The starting design was a nanobody modelled against a DUF2190 family protein from Actinomycetes, with its CDR2, CDR3 and part of its framework resting on a largely nonpolar surface. All structures and binding outcomes here were computed, and none was measured. Residues are numbered sequentially along each chain, not by an antibody scheme.

Target sequence: MARTDVATQKIVGTGLAPNMTQPTVDGDVIDSGSVAVMVTNGSGASINVTAQTPAKSAGLDVAENIVAVAAGATQLIGPFPKGTYGQPSGADEGRVYIDYSAQASVTRAVVGF

Starting nanobody: QVQLQESGGGLVQPGGSLRLSCAASGRTDSIIIMSWFRQAPGKEREFVATANELTNRDFYADSVQGRFTVSRDNAKNTVYLQMNSLKPEDTAVYYCAILSLTGGVILYLYWGQGTQVTVSS

Predicted starting complex, target first:
Amino acid sequence: MARTDVATQKIVGTGLAPNMTQPTVDGDVIDSGSVAVMVTNGSGASINVTAQTPAKSAGLDVAENIVAVAAGATQLIGPFPKGTYGQPSGADEGRVYIDYSAQASVTRAVVGF
Amino acid sequence: QVQLQESGGGLVQPGGSLRLSCAASGRTDSIIIMSWFRQAPGKEREFVATANELTNRDFYADSVQGRFTVSRDNAKNTVYLQMNSLKPEDTAVYYCAILSLTGGVILYLYWGQGTQVTVSS
Repeated sequence: MARTDVATQKIVGTGLAPNMTQPTVDGDVIDSGSVAVMVTNGSGASINVTAQTPAKSAGLDVAENIVAVAAGATQLIGPFPKGTYGQPSGADEGRVYIDYSAQASVTRAVVGF
Repeated sequence: QVQLQESGGGLVQPGGSLRLSCAASGRTDSIIIMSWFRQAPGKEREFVATANELTNRDFYADSVQGRFTVSRDNAKNTVYLQMNSLKPEDTAVYYCAILSLTGGVILYLYWGQGTQVTVSS
């Protein structure tokens, strides 16, 4: 039930090597705006990373909020403007929900730019 | 390492069009996200559009969806922002921003110097 509140790591002038951690089955809650999720898939199979789009959940738009991360690949997914990705109400209003189809051997971080 | 140059700004009447360019030079093989932002005087910088090379997906702010189109010329390492149906609210300095990933580990953020767009009758 509880999403992980993944803090945004700011990209500074000298560069950022993000602190990568494993997601859980409950997924993440992250900041909206000029942020991206860095995902490394160290597993042997492709995984899907989904950024929920509460305002744009029509069938054609679903493909634009789901990103496949191939086995062994690193992806940088984003940004997540509040108007498109922000939760419309509740405790996480204005924040973004990220879901992962698998967790084993997967790491991620949230970076700000 | 990466140098950015925006061009194509100017003065245009409401309903008009402009095409902005952002040319990248230097170590361009590590660029993974190219984005457009804008900032009006006295306001915070806001996201406009993005071209994500890793996901090959384009995203737009709600305020520009359907009016602006981002496109790429990978041979020239240039991203474009086609701005149609311009409104006075689009008046701002437009910035290109580049996110690069070096060695698969280190992220760097680069900003262009900006190009002014003014929409006024």

The binder's CDR3 lay along the target's loop from Ile11 to Pro18, where binder Leu107 made a backbone-to-backbone hydrogen bond with Leu16. CDR1 and CDR2 gathered around target Leu76, and CDR2 reached on to Ala63 and its neighbours. In the framework, Phe37 met target Ser34 and Phe113, while Phe47 met Pro79 and Pro81. All mutations below are in the binder.

The first variant changed arginine 57 to alanine. This CDR2 arginine had hydrogen-bonded to the backbone of target Ala63 and Ile66 and leaned on Glu64. Set against the starting design, its predicted binding was about the same, and the mutation was not kept. Alanine made no lasting contact, so the arginine's bonds probably added little, as is common where water competes for polar groups.

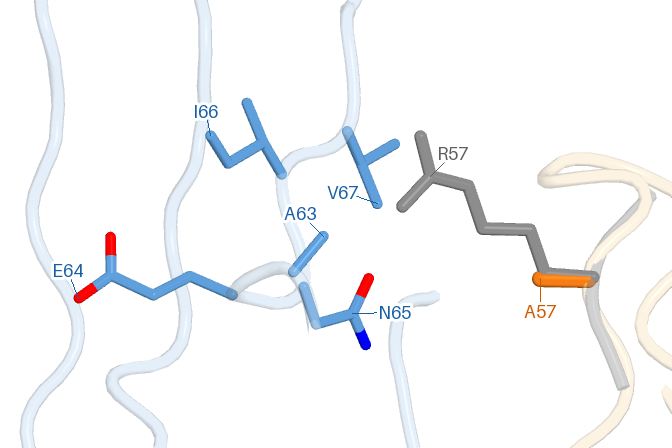
Arginine 57 to alanine near target Ala63, Glu64 and Ile66, with the old side chain gray, the new one orange and target residues blue. Each close-up shows one of several predicted models, with close polar atoms joined by dashes; some don't hold up in repeat predictions, and the text doesn't count them.

Glycine 104 to serine and valine 105 to phenylalanine came together in CDR3. Both old residues had grazed target Met38, and the valine also brushed Leu16, Ala17 and Pro18. According to the model, the pair likely enhanced binding, and this became the running best. Ser104 stayed clear of the target, Phe105 settled against Met38 and Thr74, and binder Phe59 gained contact with Gly78 and Pro79. The larger ring plausibly filled space that valine could not, though neither mutation was tested alone.

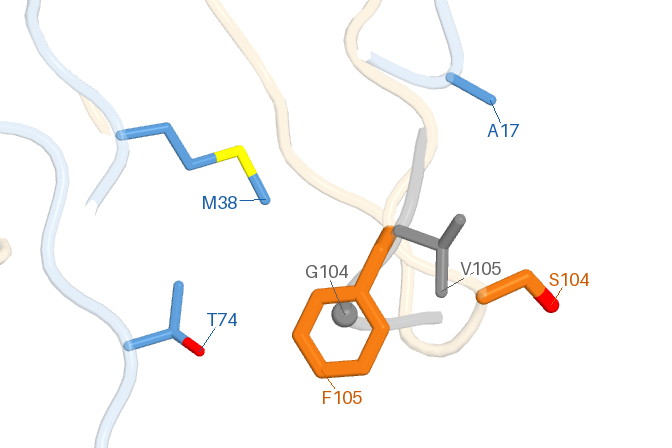
Valine 105 to phenylalanine and glycine 104 to serine, with target Ala17, Met38 and Thr74.

Next, isoleucine 33 to threonine was paired with leucine 107 to phenylalanine. Ile33 in CDR1 had touched target Leu76, and Leu107 had sat against Ile11, Pro18 and Val111. The variant's predicted grip was far looser than before. The model could not place it reliably, so its contacts offered no explanation, and either mutation could have contributed.

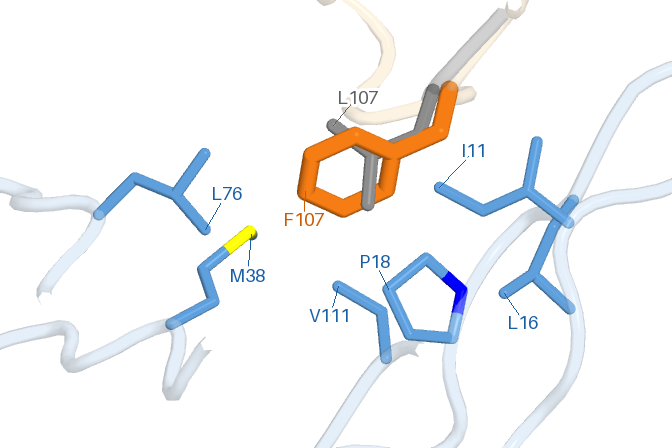
Leucine 107 to phenylalanine among target Ile11, Pro18 and Val111.

Isoleucine 106 to serine replaced a CDR3 side chain that had covered target Gly15. Against the running best, computed binding was inferior. Serine only skimmed Leu16 and Ala17, and binder Phe105 lost target Thr74. Glycine leaves the backbone exposed, and a bulky nonpolar residue probably covered that flat spot better while steadying the neighbouring ring.

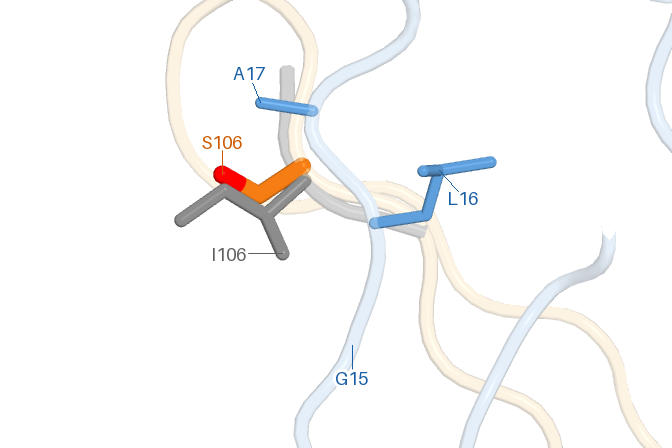
Isoleucine 106 to serine beside target Gly15, Leu16 and Ala17.

Another variant combined arginine 57 to isoleucine with leucine 107 to serine. In the running best, the arginine met target Ala63 and Glu64, and the leucine met Ile11, Pro18 and Val111. The model suggested that binding was greatly diminished, and no dependable arrangement emerged. Since alanine had been tolerated at 57, the likelier cause was putting a small polar serine into a nonpolar hollow.

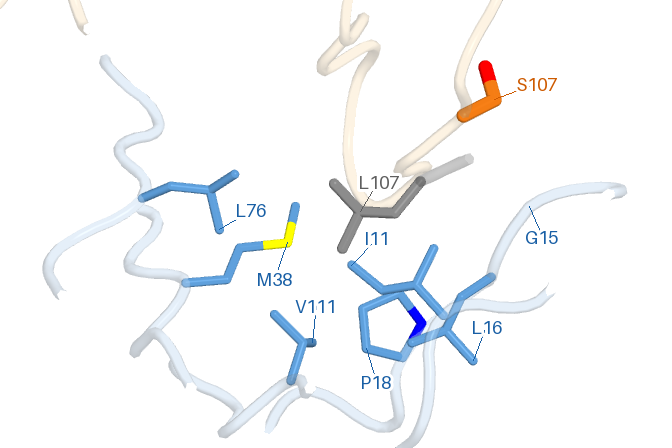
Leucine 107 to serine among target Ile11, Pro18 and Val111.

Threonine 55 to serine was tried with leucine 109 to proline. Thr55 in CDR2 had rested on target Val67 and Ile77, and Leu109 in CDR3 on Ile11 and Phe113. The modelled hold on the target was much looser. Ser55 merely brushed Gln75 and Leu76, Pro109 touched Ile11, Val12 and Gly13 but not Phe113, and binder Leu99 lost Leu76. Both mutations gave up nonpolar contacts, and proline may also have distorted the loop.

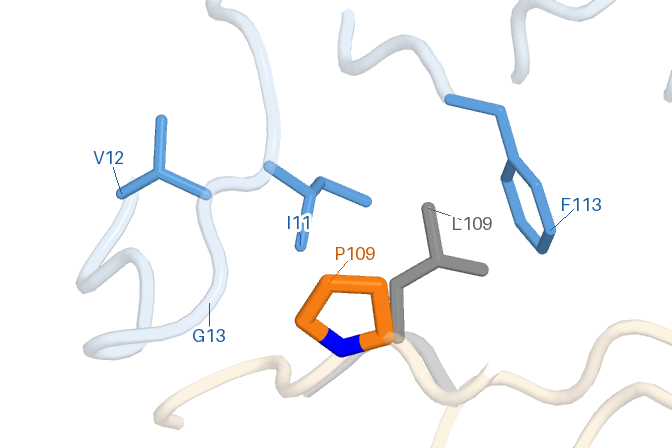
Leucine 109 to proline near target Ile11, Val12, Gly13 and Phe113.

Phenylalanine 59 to tyrosine accompanied leucine 109 to glutamine. The CDR2 ring had lain against target Gly78, Pro79 and Tyr85, and the leucine against Ile11 and Phe113. Compared with the running best, predicted binding was far inferior, and the placement of the nanobody was uncertain. Each mutation brought a polar group to a mostly nonpolar contact, which may have been costly, but their effects could not be separated.

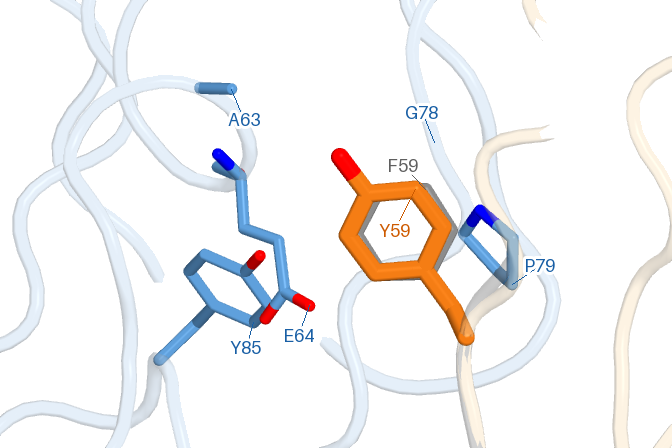
Phenylalanine 59 to tyrosine, laid onto the earlier design's pose, near target Gly78, Pro79 and Tyr85.

Arginine 57 to leucine and phenylalanine 59 to leucine altered the residues facing target Ala63 and Glu64, and Gly78, Pro79 and Tyr85, respectively. By the model's account, they likely weakened binding. Leu57 found no stable partner, and Leu59 kept only Pro79. Given the earlier alanine result at 57, losing the broad ring at 59 seemed the more probable cause.

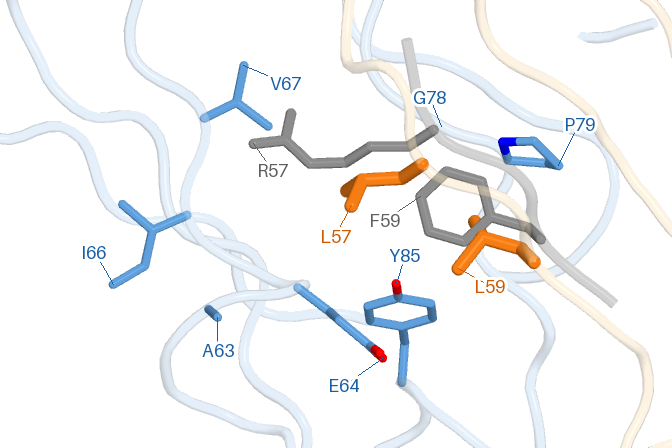
Phenylalanine 59 and arginine 57 to leucine, with target Ala63, Glu64, Pro79 and Tyr85.

Threonine 55 to serine returned alongside arginine 57 to methionine. The threonine had touched target Val67 and Ile77, and the arginine Ala63 and Glu64. The expected grip was looser than before. Neither new residue stayed in contact with the target. Serine lacks threonine's methyl group, which may have mattered on this nonpolar patch, although the methionine could have shared the blame.

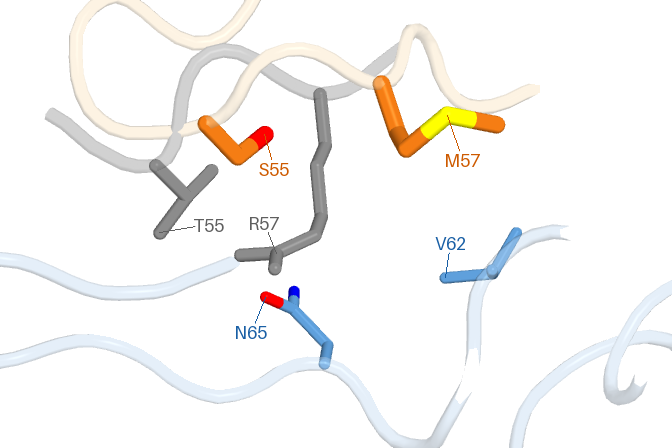
Arginine 57 to methionine and threonine 55 to serine, with the old binder laid onto the new pose, near target Val62 and Asn65.

Arginine 57 to lysine was combined with leucine 107 to tyrosine, again changing the contacts with target Ala63 and Glu64 and with Ile11, Pro18 and Val111. Beside the running best, the variant was computed to bind far more weakly, and the model gave no trustworthy complex. Lysine preserved the charge, so suspicion fell mainly on the large, hydroxyl-bearing tyrosine.

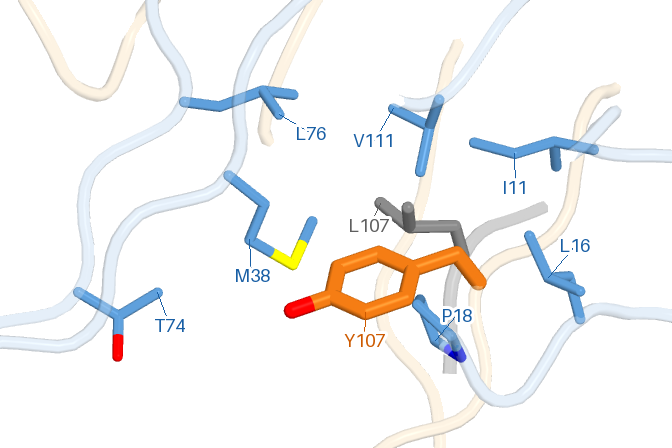
Leucine 107 to tyrosine among target Ile11, Pro18, Met38 and Val111.

Leucine 107 to phenylalanine was then made alone, in the hollow lined by target Ile11, Pro18 and Val111. The model indicated that it likely diminished binding. The ring kept those contacts and the backbone bond to Leu16, and added Met38 and Leu76. However, binder Thr55 lost Val67, Leu99 lost Leu76, and Leu101 lost Met38. The ring apparently crowded its neighbours, so more contact at one position did not make a better interface.

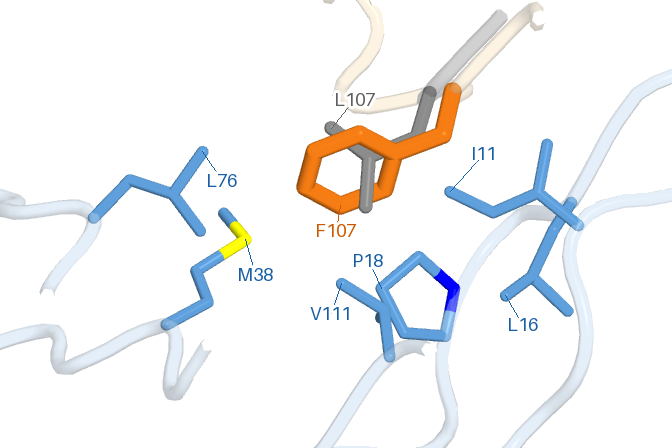
Leucine 107 to phenylalanine with target Ile11, Pro18, Met38, Leu76 and Val111.

Aspartate 58 to tyrosine changed a CDR2 residue that had made no sustained contact. The predicted grip was neither tighter nor looser, and the running best stood. Tyrosine did not engage the target either, which probably explained why so different a side chain mattered so little.

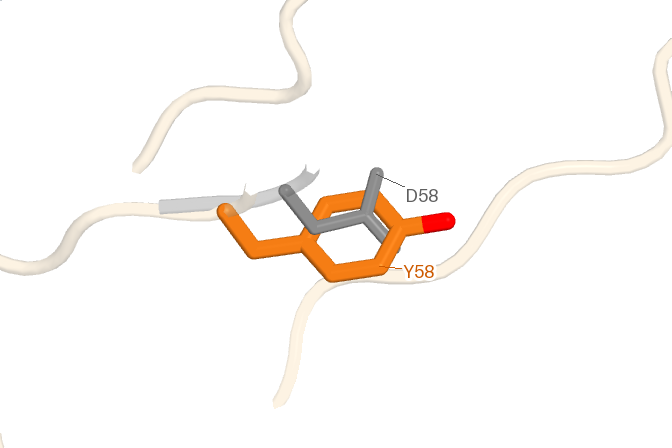
Aspartate 58 to tyrosine, with no target residue close enough to be drawn.

Threonine 55 to isoleucine came with tyrosine 108 to phenylalanine. Thr55 had contacted target Val67 and Ile77, and Tyr108 in CDR3 had lain over Thr14 and Gly15. Measured only against the running best's prediction, modelled binding was superior, and both mutations were carried forward. Ile55 kept its partners and added Gln75, while Phe108 sat as tyrosine had. Framework Asp62 gained a hydrogen bond to the backbone of target Gly83, and binder Leu99 lost Phe113. A larger nonpolar residue at 55 plausibly suited the patch, but the gain belonged to the pair.

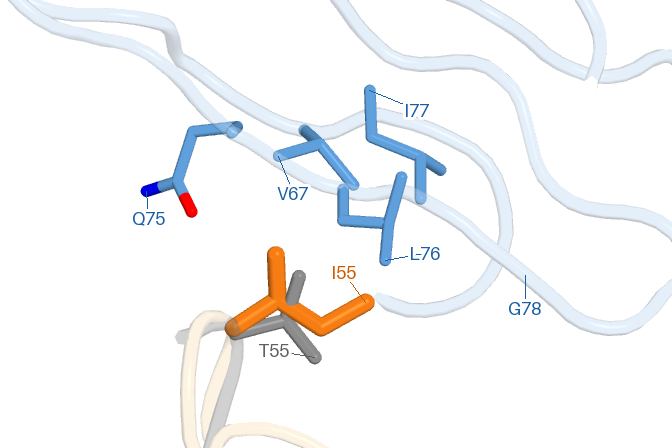
Threonine 55 to isoleucine against target Val67, Gln75 and Ile77.

Leucine 54 to threonine replaced a CDR2 residue resting on target Gln75 and Leu76. In the model, it likely had little effect on binding, and it was not retained. Threonine hydrogen-bonded to the backbone of Leu76, binder Arg57 drew against Ala63, and binder Leu99 lost Leu76. The new polar bond may have roughly offset the lost packing.

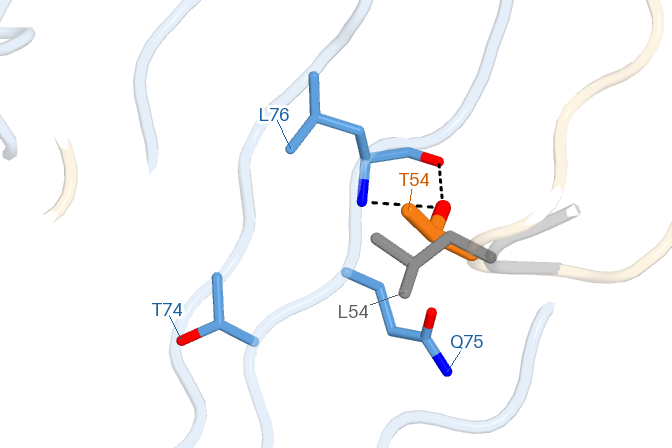
Leucine 54 to threonine beside target Thr74, Gln75 and Leu76.

Leucine 99 to isoleucine reshaped a CDR3 residue that by then touched target Ile11 and Leu76. The computed grip was tighter than before, making this the running best. Isoleucine kept Ile11 and traded Leu76 for Phe113. The two side chains are equal in size, so branching nearer the backbone presumably gave a better fit.

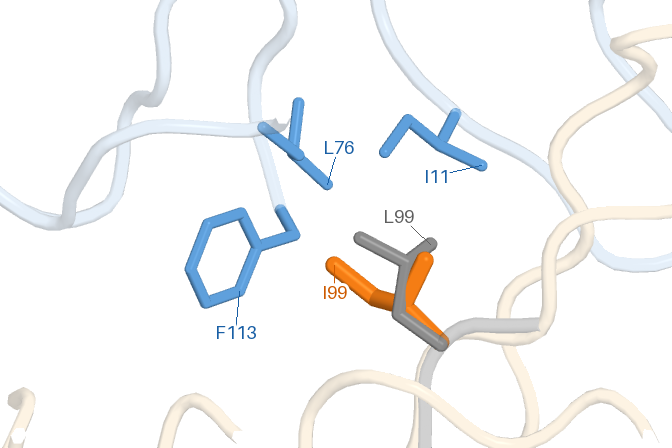
Leucine 99 to isoleucine among target Ile11, Leu76 and Phe113.

Isoleucine 33 to alanine was paired with aspartate 58 to threonine. Ile33 had touched target Leu76, whereas Asp58 had no regular partner. Against the running best, predicted binding was indistinguishable, and neither mutation was adopted. Both new residues stood clear of the target. Binder Ile99 picked up Leu76 and Leu101 regained Met38, while Phe47 lost Pro81, so nearby residues may have compensated for the smaller side chain.

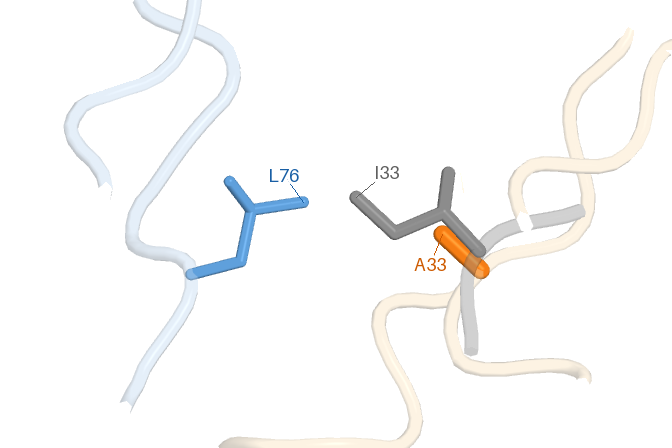
Isoleucine 33 to alanine near target Leu76.

The best design overall carried threonine 55 to isoleucine, leucine 99 to isoleucine, glycine 104 to serine, valine 105 to phenylalanine and tyrosine 108 to phenylalanine. It was predicted to bind far better than the start, with a confidently modelled interface.

Final nanobody: QVQLQESGGGLVQPGGSLRLSCAASGRTDSIIIMSWFRQAPGKEREFVATANELINRDFYADSVQGRFTVSRDNAKNTVYLQMNSLKPEDTAVYYCAIISLTGSFILFLYWGQGTQVTVSS

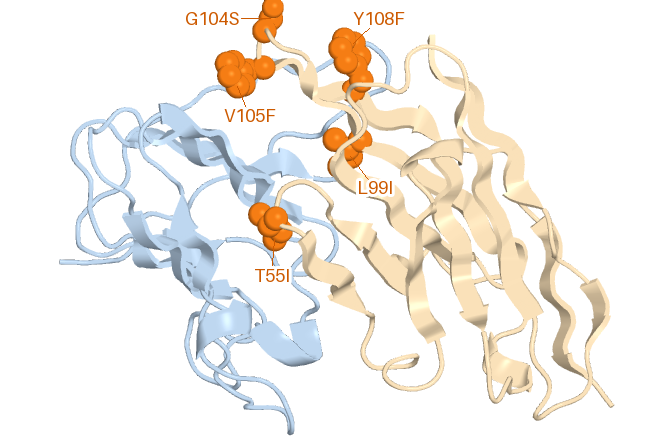
The whole final complex, with the target pale blue, the binder pale orange and side chains that differ from the start as orange spheres.

For this target, the predictions favored well-fitted nonpolar side chains. In CDR3, that meant leucine at 107 against target Ile11, Pro18 and Val111, with its backbone bonded to Leu16, and isoleucine at 106 over Gly15. Isoleucine at 99 and leucine at 109 suited Ile11 and Phe113. On the evidence of paired mutations, the model also preferred phenylalanine at 105 against Met38 and Thr74, isoleucine at 55 against Val67 and Ile77, and phenylalanine at 59 over Pro79 and Tyr85. Binder positions 33, 54, 57 and 58 each tolerated some change without predicted gain. The changes to avoid were a ring at 107 and serine at 106 and, less certainly because they came in pairs, serine at 55 or 107, leucine or tyrosine at 59, and proline or glutamine at 109.